Fitting a helical minibinder to a head-tail connector protein

A surface that mixes exposed hydrophobic side chains with acidic ones poses a double problem: a partner must cover the oily groups without stranding charges away from water. The site considered here, on a bacterial head-tail connector protein, is of this kind, with a partly nonpolar helix flanked by loops rich in carboxylates. The binder is a 69-residue helical miniprotein.

Target sequence: MEFQVVKGARTEGAAIITLEQAKANSKIDYDYEDALLQMYVDAIVDEFEGYTGSVILEREVSLYGSQWPTAKLVTGISPVQHISAVKYMDVDGVEQTLPTANYTVLKYDSGNGPKIVFNGELPEVEDDNDEAIEIQLVAGYATADMPSDIKKAALLSFSAVETFREDMPIKYNRTIYAVLQPYKKY

Starting binder: DPEEDRLRRKMLRFLALQMRRARRRNPGDEEAIDEVFQDLMRKFEPIAEARLSEENQELFRERAREIRQ

Backbone model:
Amino acid sequence: MEFQVVKGARTEGAAIITLEQAKANSKIDYDYEDALLQMYVDAIVDEFEGYTGSVILEREVSLYGSQWPTAKLVTGISPVQHISAVKYMDVDGVEQTLPTANYTVLKYDSGNGPKIVFNGELPEVEDDNDEAIEIQLVAGYATADMPSDIKKAALLSFSAVETFREDMPIKYNRTIYAVLQPYKKY
Amino acid sequence: DPEEDRLRRKMLRFLALQMRRARRRNPGDEEAIDEVFQDLMRKFEPIAEARLSEENQELFRERAREIRQ
Repeated sequence: MEFQVVKGARTEGAAIITLEQAKANSKIDYDYEDALLQMYVDAIVDEFEGYTGSVILEREVSLYGSQWPTAKLVTGISPVQHISAVKYMDVDGVEQTLPTANYTVLKYDSGNGPKIVFNGELPEVEDDNDEAIEIQLVAGYATADMPSDIKKAALLSFSAVETFREDMPIKYNRTIYAVLQPYKKY
Repeated sequence: DPEEDRLRRKMLRFLALQMRRARRRNPGDEEAIDEVFQDLMRKFEPIAEARLSEENQELFRERAREIRQ
């Protein structure tokens, strides 16, 4: 049973590092290139999320399905901060909220994100609606909770692009990816 | 203008690095690679218009096309 993942917009202000932090770390005291340097910061986020397969910058995510899972639902989203709500369209097409007593979130570790188990008597949902069930969750790290090693890797990546002309030493790439390895989704 | 030349060179360097990444991540997928290129060029356009002379804008576009190839 497979739910369709829809990622919402990143939370306003979510960042691994800010442009100001990146500039301070690299001792850049001018603003002429700020628009370009912001593109560097944004590209680092995309690179880190692409490499890890994880959601790093905080955002809302919805999982849509047509029927309640009969086994554990693997979210495939890592990390997950919490489930905000489980919504469903009842047989009359009216949106309802599933009581929290009807599901349990199992946070296994690991590279695959949490699993959700639905229990008790579950309500009937609208027929022929691929989005009859919506699981709303918050993924990624809030800026205040961003892991310090991810921030350090981002500062290193920014500095490497700014300091080295056309080529970045293989050693810097290995260091950055080694720091990111624990965050890689399996 | 030295600041202008520096900015143009940095923009081209960034483009080249991102295109290398795009090709590595999308081997053989020219449509995906071109989407990355076009997205970057859209983001560069306002910077180039605000900060570069017409001559440097033309040079930037010419070199960007070479990098795409």

All structures here are computed, and every statement about binding rests on a predicted score for the interface, not on a measurement.

In the starting model, binder helix 1 lays L7, M11 and F14 along a target strip that includes Y32, L36, M39, Y40 and A43. The binder's R6 and K10 form salt bridges with target E33, and its R13 reaches the target segment from V161 to R165. From binder helix 2, K43 and F44 meet target M39, I47 meets target A35, and R51 meets target Y32. Each candidate is made from the best design so far, called the reference, and compared with it.

1. The candidate carrying E4R scores about level with the reference. Binder E4 only grazes target Y32, and the arginine finds no lasting partner. A position so peripheral appears indifferent to charge reversal, and the starting design remains the reference.

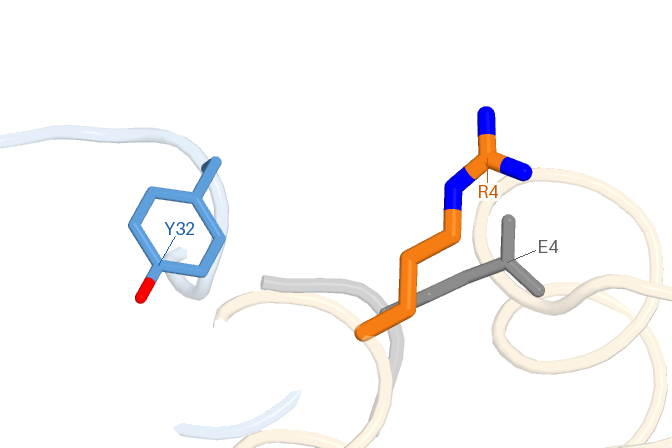
Binder mutation E4R near target Y32, with the old side chain in gray, the new one in orange and target residues in blue. Dashes in these pictures mark polar contacts in a single prediction; a bond that most other predictions lack is treated as absent in the text.

2. With R25I and L40Y, computed binding goes down. In the reference, binder R25 lightly touches target D46, E47, G50 and Y51, while binder L40 skims target M39. The candidate cannot be placed reliably on the target. Losing a positive charge near carboxylates and adding a bulky ring are both possible causes, and neither mutation is kept.

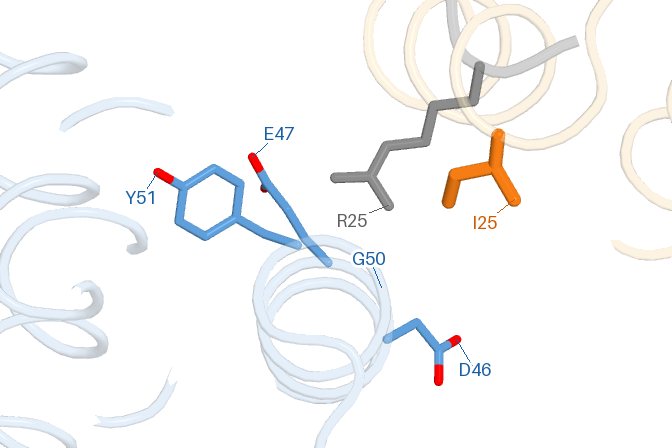
Binder mutation R25I beside target D46, E47, G50 and Y51.

3. R13N scores far above the reference. Binder R13 hydrogen-bonds to the backbone of target V161, F164 and R165, whereas the asparagine has no persistent contact in this model. Meanwhile, binder L17 settles against target V161. One inference is that the long arginine, despite its hydrogen bonds, hinders the seating of the helix or sits poorly beside the like charge of target R165. R13N is carried forward.

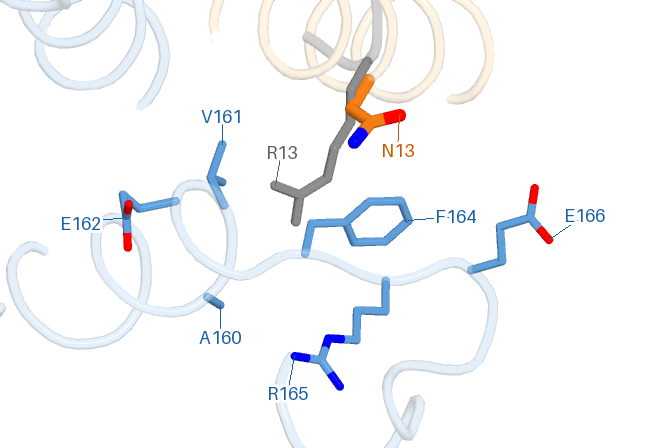
Binder mutation R13N with target A160, V161, E162, F164, R165 and E166.

4. Computed binding falls with R6K. Binder R6 forms a salt bridge with target E33 that lysine fails to keep. Some contacts appear elsewhere, but binder E3 and L7 leave target Y32, and L7 also leaves target E33. Charge alone seems insufficient here, perhaps because arginine reaches farther and offers more hydrogen-bond donors. R6 stays.

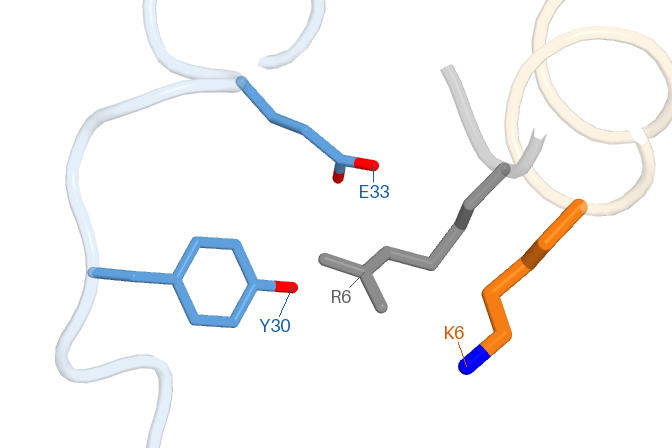
Binder mutation R6K near target Y30 and E33.

5. K43V puts the candidate far below the reference. Binder K43 lies against target M39, and with valine no trustworthy arrangement of the complex emerges. Lysine's long hydrocarbon stem can serve as a nonpolar surface, which a short, branched residue may not replace; valine is also less suited to a helix. The mutation is dropped.

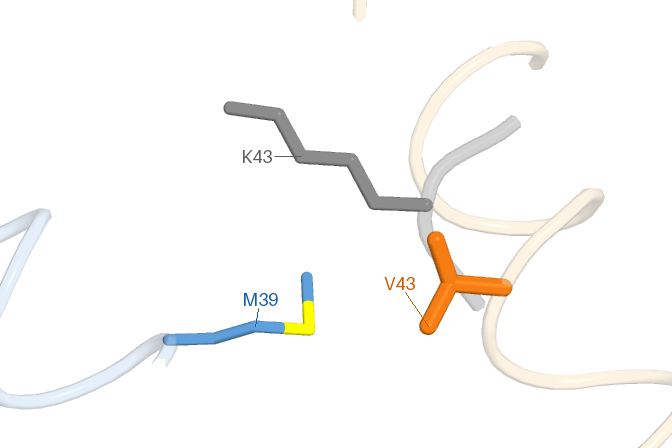
Binder mutation K43V beside target M39.

6. E4D and F44M together leave computed binding essentially unchanged. Binder D4 brushes target Y32 as the glutamate does, and binder M44 takes over the phenylalanine's contact with target M39. An aromatic ring therefore seems unnecessary at position 44. The reference keeps E4 and F44.

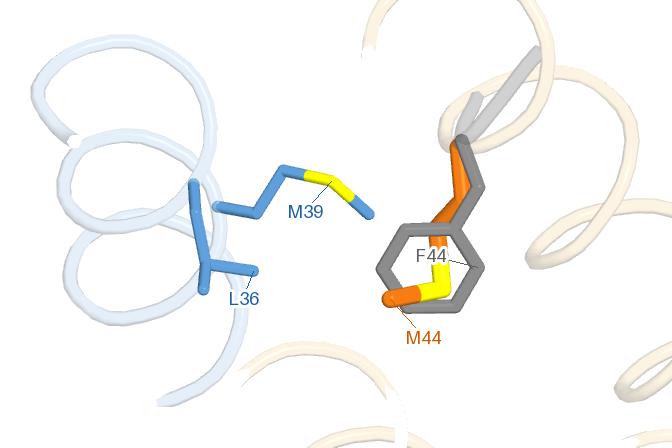
Binder mutation F44M with target L36 and M39.

7. With F44A, computed binding goes down sharply. Alanine hardly reaches target M39, which the phenylalanine covers. Binder R25 gains a contact with target G50, but binder E3 and L7 come away from target Y32, and L7 from target E33. This single mutation suggests that position 44 needs enough nonpolar bulk to meet the methionine. It is not kept.

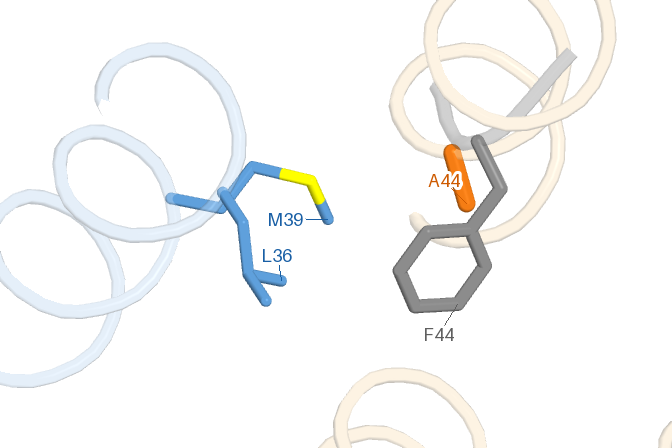
Binder mutation F44A with target L36 and M39.

8. The pair K43I and R51F scores far below the reference and is set aside. Binder K43 rests on target M39, and binder R51 lies against target Y32 with a backbone hydrogen bond. The candidate's placement is too uncertain to assign new contacts. A second branched residue at position 43 echoes K43V, although R51F may share the responsibility.

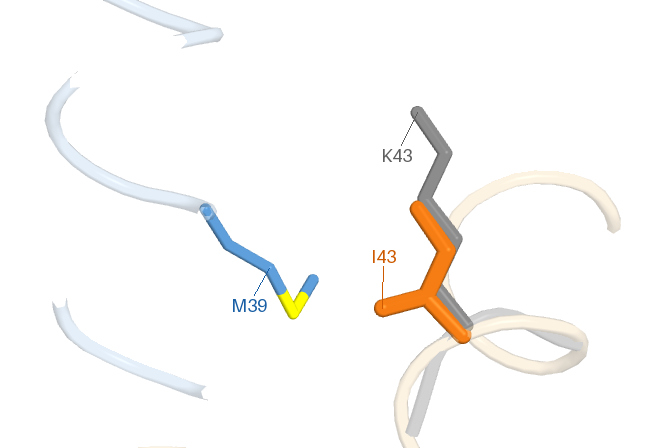
Binder mutation K43I near target M39, overlaid on the reference's pose.

9. Combining L17F with K43G lowers computed binding. The contacts of binder position 17 with target V161 and of binder position 43 with target M39 both fade to a light touch. Binder E3 and L7 again leave target Y32, while binder I47 gains target L36. Looser packing at either mutated site could explain the decline, and the reference stands.

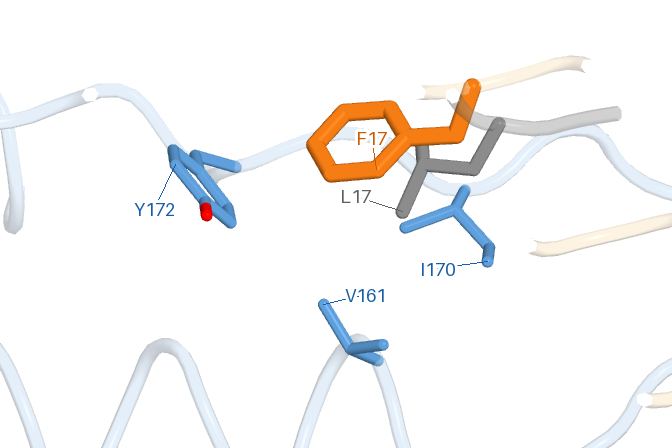
Binder mutation L17F with target V161, I170 and Y172.

10. R21K with F44K scores far below the reference. Binder R21 leans on target E47 and binder F44 on target M39, but the candidate yields no dependable model of the complex. A charge in place of the nonpolar partner of M39 is a plausible cause, though the effect of R21K cannot be separated. Both are discarded.

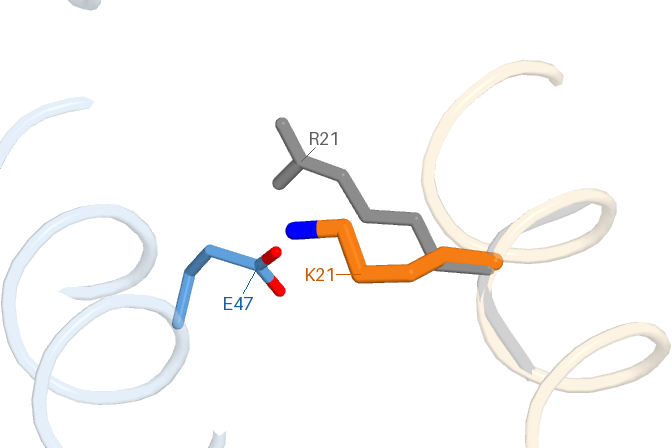
Binder mutation R21K near target E47, overlaid on the reference's pose.

11. Computed binding drops steeply with R6K and L17I. Lysine again loses the salt bridge to target E33, and binder I17 meets target E166 where leucine meets target V161. Binder L7 also parts from target Y32 and L36. The loss exceeds that from R6K alone, suggesting that isoleucine's different branching adds a cost. Neither mutation is retained.

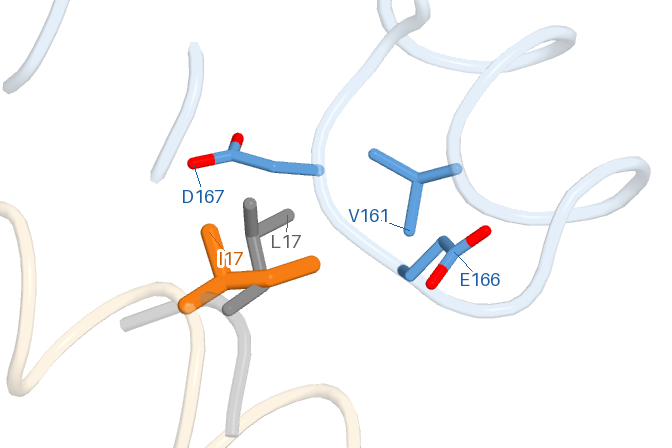
Binder mutation L17I with target V161, E166 and D167.

12. The candidate with L7V and N13R lands far below the reference. Binder L7 spans target Y32, E33 and L36, while binder N13 has no regular partner; the new residues cannot be positioned with confidence. Restoring arginine undoes a large gain and might suffice to explain the result, so the cost of shortening L7 is unknown. The reference is unchanged.

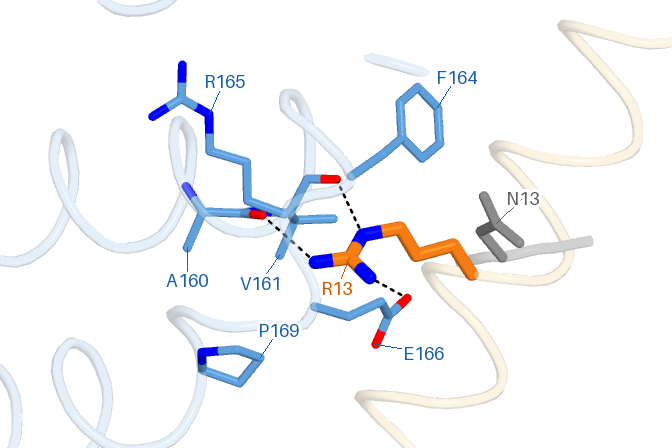
Binder mutation N13R with target A160, V161, F164, R165, E166 and P169.

13. With R25K and F44L, computed binding goes up. Binder L44 preserves the contact with target M39, and nearby binder I47 adds one with target L36. Binder position 25 trades a salt bridge with target E47 for a glancing touch, and binder R21 stops resting against that glutamate. Leucine may let helix 2 fit more closely, but neither mutation is tested alone. Both enter the reference.

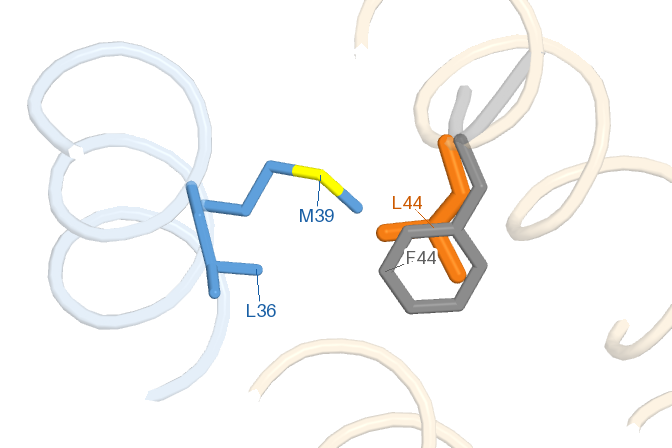
Binder mutation F44L with target L36 and M39.

14. Q18W scores above the reference. Binder Q18 scarcely reaches target A43, whereas tryptophan presses against both A43 and V161 of the target. The broad indole ring seems to bridge these nonpolar spots, outweighing the lost contact between binder F14 and target L36. Q18W is carried forward.

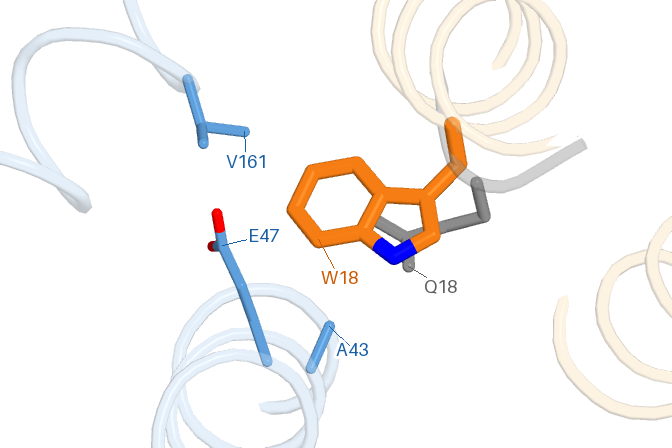
Binder mutation Q18W with target A43, E47 and V161.

15. L17Y sends computed binding far down. In the current reference, binder L17 nestles among target V161, F164 and I170; tyrosine meets target P169 instead. Binder N13, which by now hydrogen-bonds to the backbone of target F164 and touches target R165, loses both interactions, although binder F14 regains target L36. The larger, more polar ring probably fits this hollow poorly and disturbs the neighboring contacts. L17 stays.

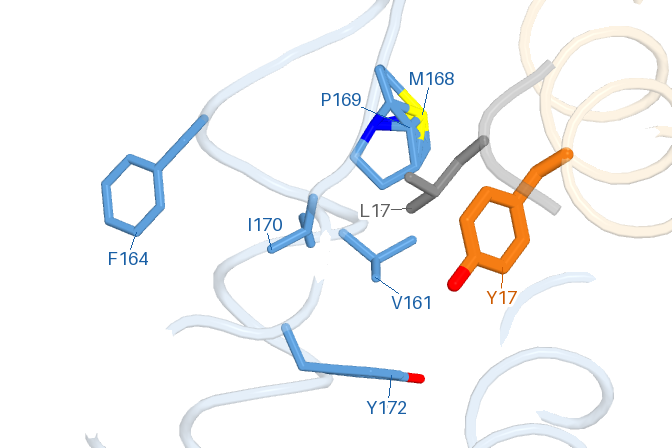
Binder mutation L17Y with target V161, F164, M168, P169, I170 and Y172.

16. Together, L40Y and I47D score far below the reference. Binder L40 only skims target M39, while binder I47 covers target A35 and L36, and the candidate has no reliable placement. A carboxylate against that nonpolar patch is likely to be costly, but L40Y also appears in the lower-scoring second candidate and may contribute. Neither is adopted.

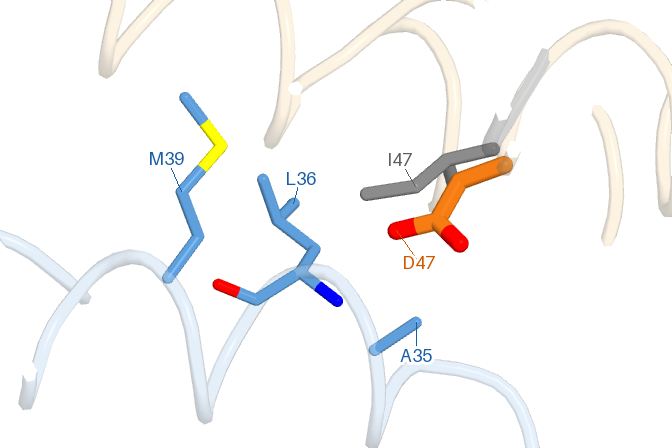
Binder mutation I47D near target A35, L36 and M39, overlaid on the reference's pose.

The best design overall is candidate 14, which carries R13N, Q18W, R25K and F44L. It scores far above the starting design, and its interface is predicted with confidence.

Final binder: DPEEDRLRRKMLNFLALWMRRARRKNPGDEEAIDEVFQDLMRKLEPIAEARLSEENQELFRERAREIRQ

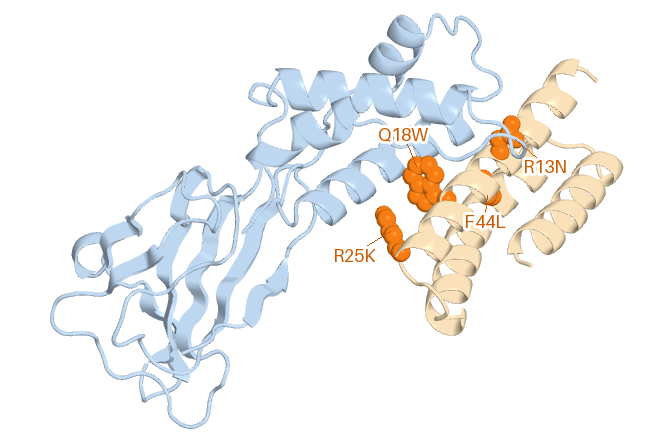
The whole final complex, with the target in pale blue, the binder in pale orange and the side chains that differ from the start as orange spheres.

Against this target, the predictions favor a closely fitted nonpolar center. Binder L7, M11, F14 and I47 cover the target strip from Y32 to A43, though their roles rest mainly on modelled contacts. Target M39 is best served by the long stem of lysine at binder position 43 and a substantial hydrophobic residue at 44, where leucine, phenylalanine and methionine all fit. Around target V161, the favored binder residues are leucine at 17 and tryptophan at 18.

At the polar rim, the predictions favor positive groups that reach the target's carboxylates. In the final model, binder R6 pairs with target E33, binder K10 with target E33 and E162, binder R21 with target E47, and binder R63 with target E166. Binder position 13 prefers a compact asparagine, which joins binder R20 in hydrogen-bonding to the backbone of the target loop.

Single mutations argue against lysine at binder position 6, arginine at 13, tyrosine at 17, valine at 43 and alanine at 44. Paired mutations add less certain warnings against phenylalanine or isoleucine at 17, tyrosine at 40, isoleucine or glycine at 43, and charged residues at 44 or 47.